Binder mutations against a FlgD/Vpr Ig-like domain-containing protein

The target is a FlgD/Vpr Ig-like domain-containing protein from a Poribacteria bacterium.

Target sequence: MWDYRSVDEPSSVESRGKKLVTLGQIKRTQLFQNYPNPFNPETWIPYRLADASDVQITIYDARGTVVRQLDLGHQRAGAYQTRGRAAHWDGTNETGEKVSSGVYFYQLQADNVSLLRKMVILQ

Starting minibinder: DDEFEEELKKRMDRILERFRRKKKKGEFSMSVKEFPEAMKLARATKDPKLAQEFMDALVELQEEAEQ

This is the structural model for those sequences.
């Protein structure tokens, strides 16, 4: 339980920002490290959704160019971390060709939330 | 040309500074609007090392804010 009532910080412990933080007591949408990492040839991308969302994962190369886009559709709030629920990337671009070994970035977009992480493929 | 590349670097620095300010306020999130702008800058430079450094910086700021 949030303590500091004076600002009673759930919301007022302090300024409007702290109030906002306690107001929902909702877990934030999160993007986690892919596993395995480094990987060859495939990896799983775990995430959590605070709210039901339309979810997409975009994979970029080190220059910010889109390599692959995974449209995961509308998903309920919850955890998507196990291999049966997490996103999956097989290390191929949109035409099915293997990408070069190196550093890539993956972006989770869940409605208005955007989160970015880095991964390494060895193939 | 060199002037174009200098302007790109300045824009990259401004985006990173904007994120740092958001992080200090506890309001971290790369907005849906800011992300496409950042990606355009990463793609625009002819210097691939600068592009990767910029992408790494975005990730690092986000990871720090999540802690």
């Amino acid at each position: 339980m949030w303590d500091y009532r004076s600002v009673d910080e759930p919301s007022s412990v302090e300024s409007r920002g702290k109030k906002l933080v306690t107001l929902g007591q909702i877990k934030r949408t999160q993007l986690f490290q892919n596993y395995p990492n480094p990987f060859n040839p495939e990896t799983w991308i775990p995430y959590r959704l605070a709210d039901a969302s339309d979810v997409q994962i975009t994979i970029y190369d080190a220059r910010g160019t889109v390599v692959r886009q995974l449209d995961l559709g509308h998903q309920r709030a919850g955890a998507y971390q196990t291999r049966g629920r997490a996103a999956h990337w097989d290390g191929t671009n949109e035409t099915g060709e293997k990408v070069s070994s190196g550093v890539y970035f993956y972006q989770l977009q869940a409605d208005n939330v955007s989160l970015l992480r880095k991964m390494v493929i060895l193939q | 040309d060199d002037e174009f590349e200098e302007e790109l670097k300045k824009r990259m620095d401004r985006i990173l500074e904007r994120f740092r300010r958001k992080k200090k306020k506890g309001e971290f999130s790369m907005s849906v609007k800011e992300f496409p702008e950042a990606m355009k800058l990463a793609r625009a430079t002819k210097d691939p090392k600068l592009a990767q450094e910029f992408m790494d910086a975005l990730v690092e700021l986000q990871e720090e804010a999540e802690q």

All structures and binding effects described here come from computation rather than measurement.

1. After mutation of Lys46 to Arg, the binder is predicted to match the affinity of the starting design, which remains the template for further mutation. Either residue at this loop position only grazes target Arg63, so exchanging one positive side chain for another alters little. A new hydrogen bond from the backbone of binder Glu66 to target Arg28 brings no evident benefit.

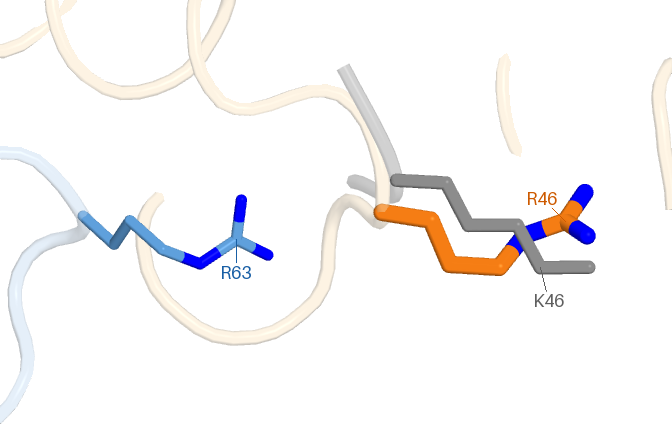
Lys46 to Arg beside target Arg63, with the old side chain in gray, the new one in orange and the target in blue. Only one of the repeated predictions is pictured each time, with dashes for its possible hydrogen bonds; some don't hold up in repeat predictions, and the text doesn't count them.

2. If Thr45 is mutated to Tyr, the binder is expected to bind the target less well than the template does. Both residues hydrogen-bond to target Arg63 through the loop backbone, and the variant even adds contacts elsewhere, so the interface does not explain the loss. The loop may accommodate an aromatic ring less readily than threonine.

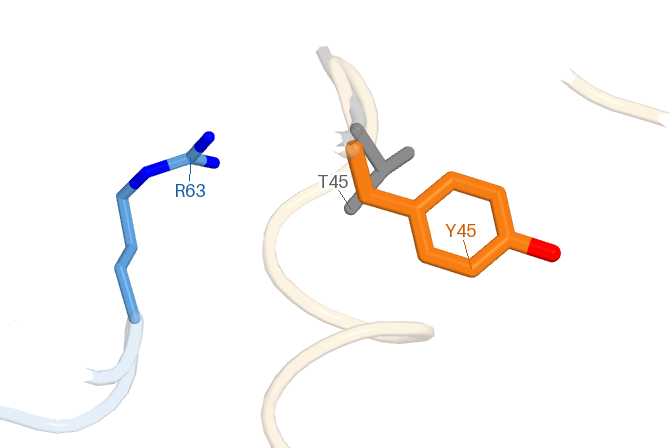
Thr45 to Tyr, with target Arg63.

3. Predicted engagement of the target wanes in the Asp56 to Gly variant. In the binder's third helix, Asp56 forms a salt bridge with target Lys118, whereas glycine merely brushes target Phe105. Removal of the charge pair is the likely cost, perhaps compounded by glycine's tendency to destabilize helices.

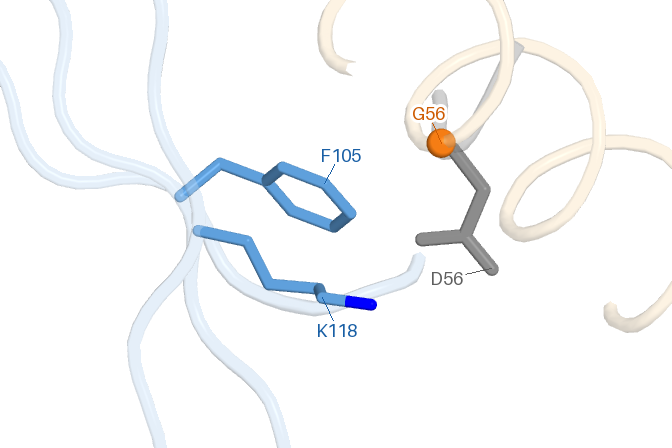
Asp56 to Gly, with target Phe105 and Lys118.

4. Phe28 to Leu has no appreciable effect on predicted binding. Leucine in this binder loop rests against target Arg28, which phenylalanine scarcely reaches, and binder Met30 gains a backbone-to-backbone hydrogen bond with target Ser114. The closer fit yields no net advantage, and the template is unchanged.

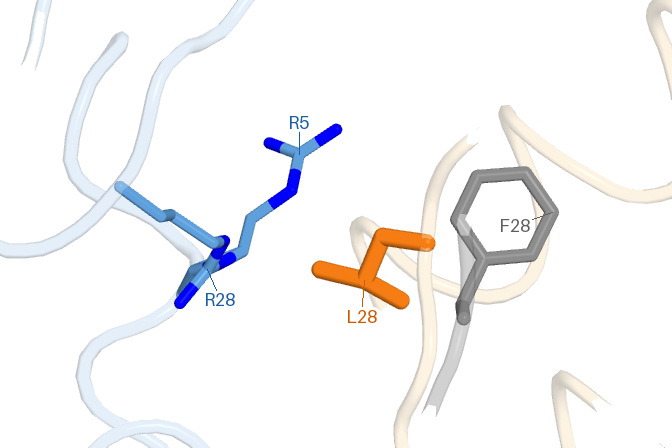
Phe28 to Leu, with target Arg5 and Arg28.

5. Modelled binding deteriorates sharply after mutation of Gln62 to Leu. From the third helix, glutamine lies against target Leu115 and Leu116 and hydrogen-bonds to the backbone of the latter. Leucine might seem suited to such nonpolar neighbors, but its side chain cannot make that bond. The variant cannot be placed reliably on the target, so the bond's importance is an inference.

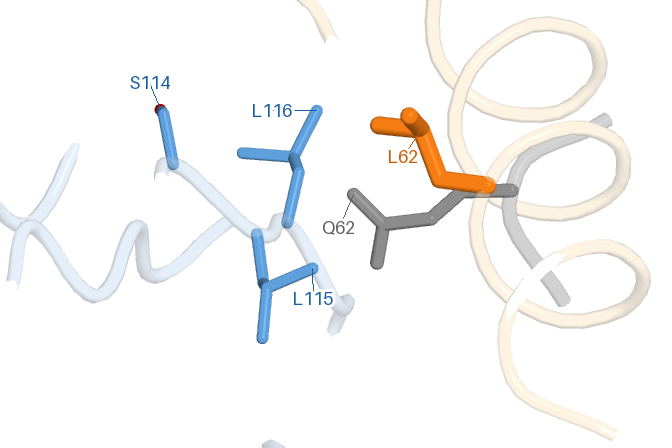
Gln62 to Leu, with target Ser114, Leu115 and Leu116.

6. With Phe28 mutated to Tyr, the binder shows a predicted gain in affinity over the template. Where phenylalanine only skims target Arg28, tyrosine settles against target Arg28 and Leu115 and hydrogen-bonds to the backbone of target Thr29. The added hydroxyl, which neither phenylalanine nor leucine offers, may help position the loop. Although binder Gln62 loses its packing with target Leu116, this variant becomes the template.

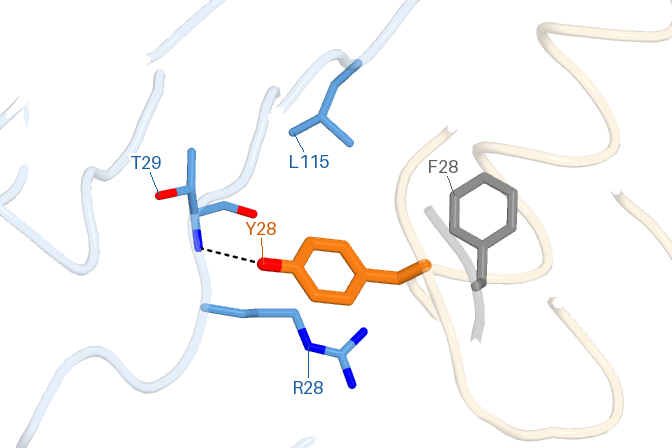
Phe28 to Tyr, with target Arg28, Thr29 and Leu115.

7. If Val59 is mutated to Ala, the binder is expected to bind the target better. Alanine meets the same target residues as valine: Phe105, Leu116 and Arg117. Elsewhere, binder Ser29 reaches target Leu115, binder Met30 pairs its backbone with that of target Ser114, and binder Gln62 recovers its packing with target Leu116, while binder Glu63 loses a salt bridge to target Arg117. The smaller, helix-favoring residue plausibly lets the third helix seat more closely. Ala59 joins Tyr28 in the template.

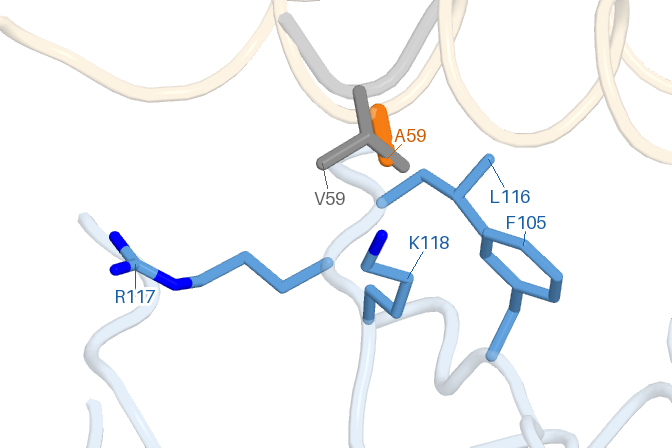
Val59 to Ala, with target Phe105, Leu116, Arg117 and Lys118.

8. Computed engagement of the target falls steeply in the Thr45 to Trp variant. The backbone hydrogen bond to target Arg63 survives, and binder Gln52 adds one to the backbone of target Ala62. As with tyrosine, the contacts leave the loss unexplained, and a poor fit within the binder's own loop is one possibility.

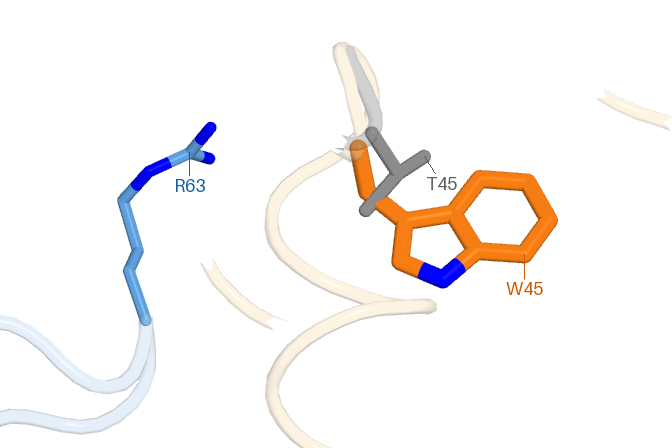
Thr45 to Trp, with target Arg63.

9. Asp56 to Lys weakens predicted binding. Lysine leans on target Phe105 but gives up the salt bridge to target Lys118, placing a like charge nearby. Binder Glu64 also loses its links to target Arg28 and Gln30, and binder Glu66 its salt bridge to target Arg117. Together with the glycine variant, this suggests that the negative charge at position 56 matters.

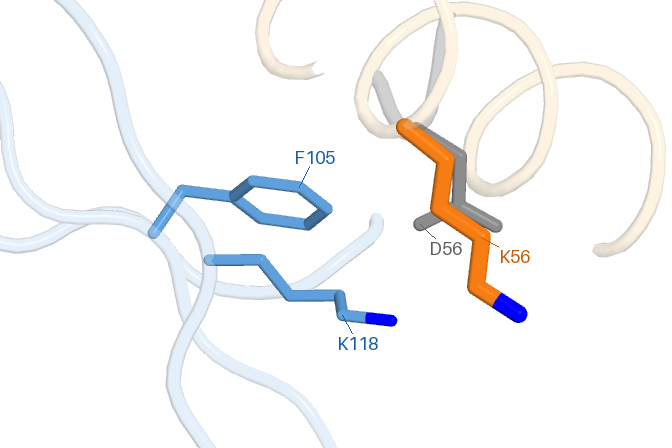
Asp56 to Lys, with target Phe105 and Lys118.

10. Modelled binding deteriorates after mutation of Met39 to Gln. In the second helix, both side chains lie against target Tyr60. Glutamine also contacts target Gly64 and hydrogen-bonds to its backbone, but binder Arg43 loses its own bond to that residue. One bond thus appears to replace another, while a polar amide is probably a poorer partner than methionine for the aromatic ring.

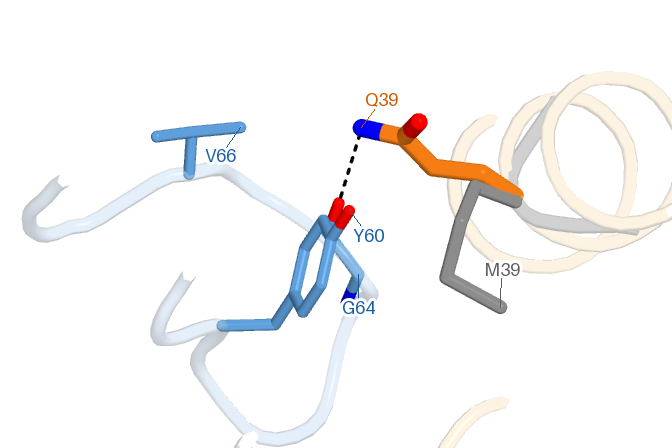
Met39 to Gln, with target Tyr60, Gly64 and Val66.

11. After mutation of Phe35 to Asn, the binder is predicted to lose affinity relative to the template. The phenyl ring, also on the second helix, spans target Tyr60, Gln107 and Leu116. Asparagine exchanges this packing for a hydrogen bond to target Ser114, which apparently cannot make up for the nonpolar surface no longer buried.

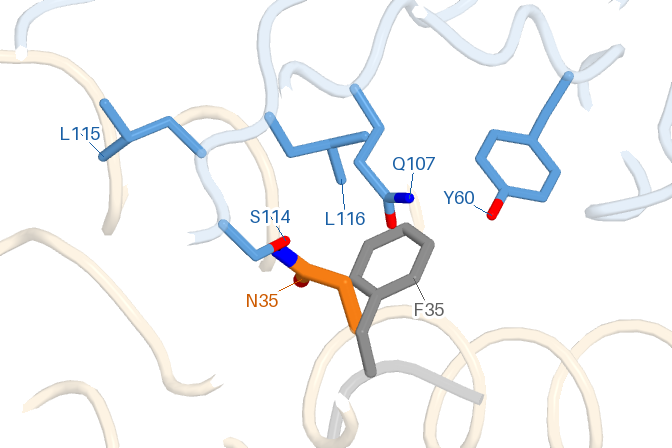
Phe35 to Asn, with target Tyr60, Gln107, Ser114, Leu115 and Leu116.

12. If Lys46 is mutated to Glu, the binder is expected to bind much as before, and the template keeps its lysine. An acid might in principle pair with target Arg63, yet glutamate remains at its fringe, just as lysine and arginine do. Tolerance of either charge suggests that this side chain contributes little to recognition.

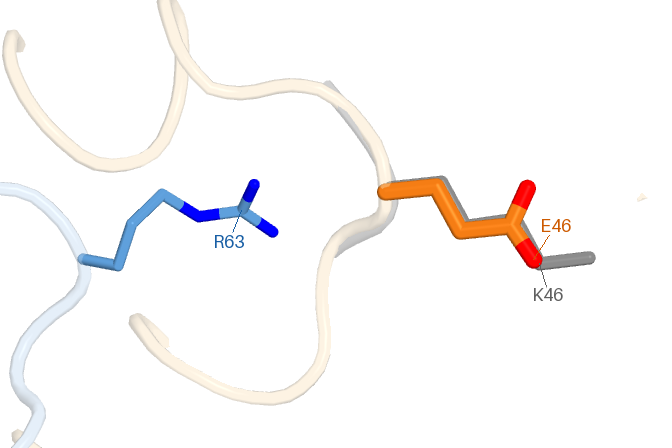
Lys46 to Glu, with target Arg63.

13. Predicted engagement of the target wanes in the Tyr28 to Glu variant. In the current template, tyrosine retains only a glancing contact with target Leu115, whereas glutamate lies along target Arg28 and forms a salt bridge with it. However, binder Glu64 loses its bridge to the same arginine, and binder Ser29 and Met30 lose their respective contacts with target Leu115 and Ser114. Tyrosine's value may therefore lie more in supporting the loop than in its own contacts.

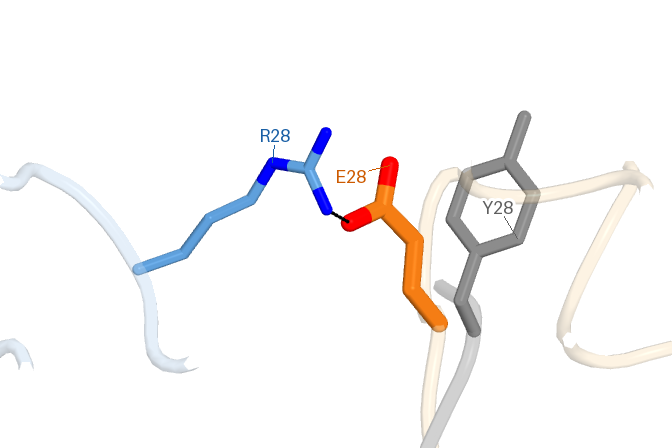
Tyr28 to Glu, with target Arg28.

14. Thr45 to Asp greatly weakens predicted binding. Aspartate keeps the backbone hydrogen bond to target Arg63 but forms no salt bridge with it, and again no lost contact accounts for the result. Since a small acid is disfavored along with both aromatics, bulk alone cannot be the cause. The loop may depend on threonine's branched shape or the placement of its hydroxyl.

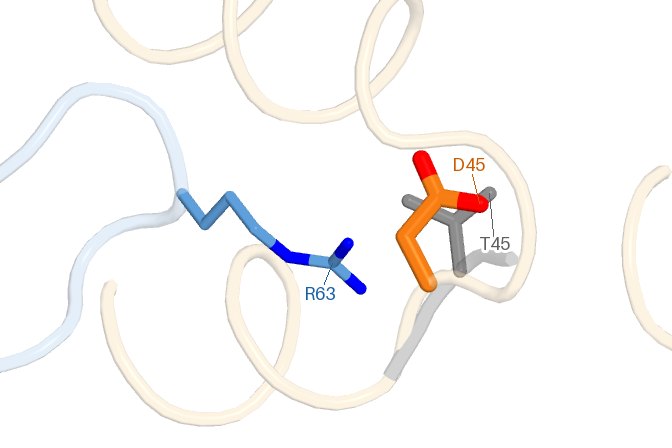
Thr45 to Asp, with target Arg63.

15. Computed binding declines after mutation of Met55 to Ile. Methionine extends from the third helix to target Gly64 and Phe105, while the shorter, branched isoleucine reaches only Phe105. Binder Met39 and Asp56 pick up packing contacts, but binder Glu64 loses its links to target Arg28 and Gln30. The site seems to prefer methionine's length and flexibility.

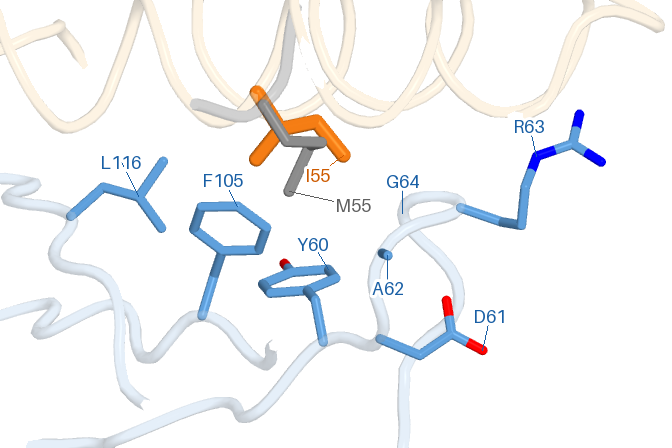
Met55 to Ile, with target Tyr60 through Gly64, Phe105 and Leu116.

16. With Pro36 mutated to Arg, the binder shows a predicted gain in affinity over the template. Proline, in the second helix, has no persistent target contact, and arginine only grazes target Gln109, but neighboring binder Phe35 extends its packing to target Ser114. The benefit may be indirect, since replacing proline restores a backbone amide hydrogen and could let the helix present Phe35 more favorably. The mutation is kept.

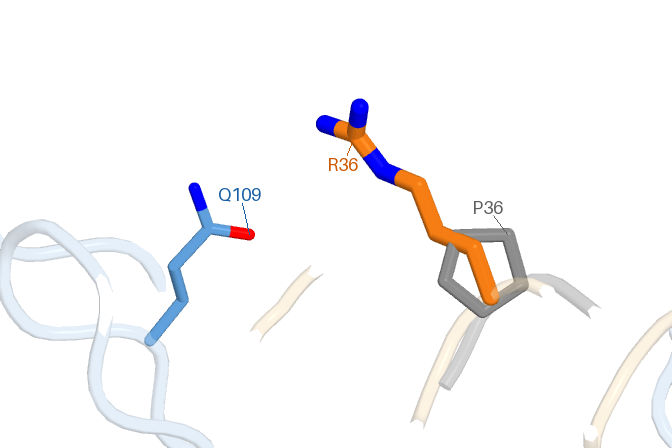
Pro36 to Arg, with target Gln109.

The best design combines Phe28 to Tyr, Val59 to Ala and Pro36 to Arg. It is predicted to bind far better than the starting design, and its interface is modelled with confidence.

Final sequence: DDEFEEELKKRMDRILERFRRKKKKGEYSMSVKEFREAMKLARATKDPKLAQEFMDALAELQEEAEQ

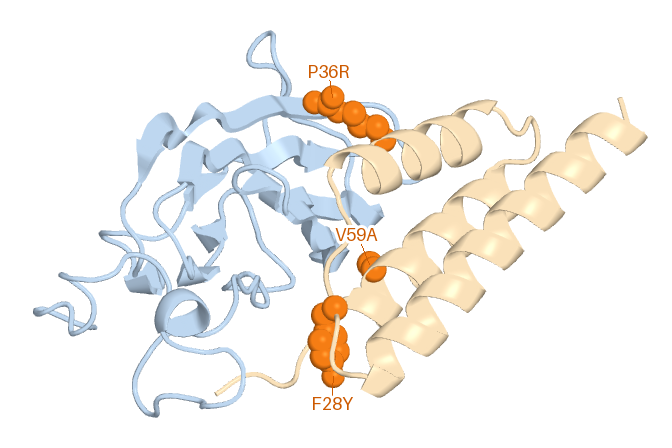
The final complex, with the target in pale blue, the binder in pale orange and the side chains that differ from the start as orange spheres.

Against this target, the predictions favor a binder that covers the strand surface around target Tyr60, Phe105 and Leu116 with well-fitted nonpolar side chains: an aromatic ring at binder position 35, flexible methionines at 39 and 55, and a small alanine at 59. Polar residues complete the fit, with binder Gln62 bonding to the backbone of target Leu116 and binder Asp56 pairing with target Lys118. The predictions also favor Tyr28, Thr45 and arginine over proline at 36, possibly because these shape the binder's own backbone, while position 46 accepts either charge. They disfavor leucine at 62, aromatic residues or aspartate at 45, removal of the acid at 56, polar amides at 35 or 39, isoleucine at 55 and glutamate at 28. In these models, a new hydrogen bond or salt bridge is no assurance of tighter binding when it displaces an existing one.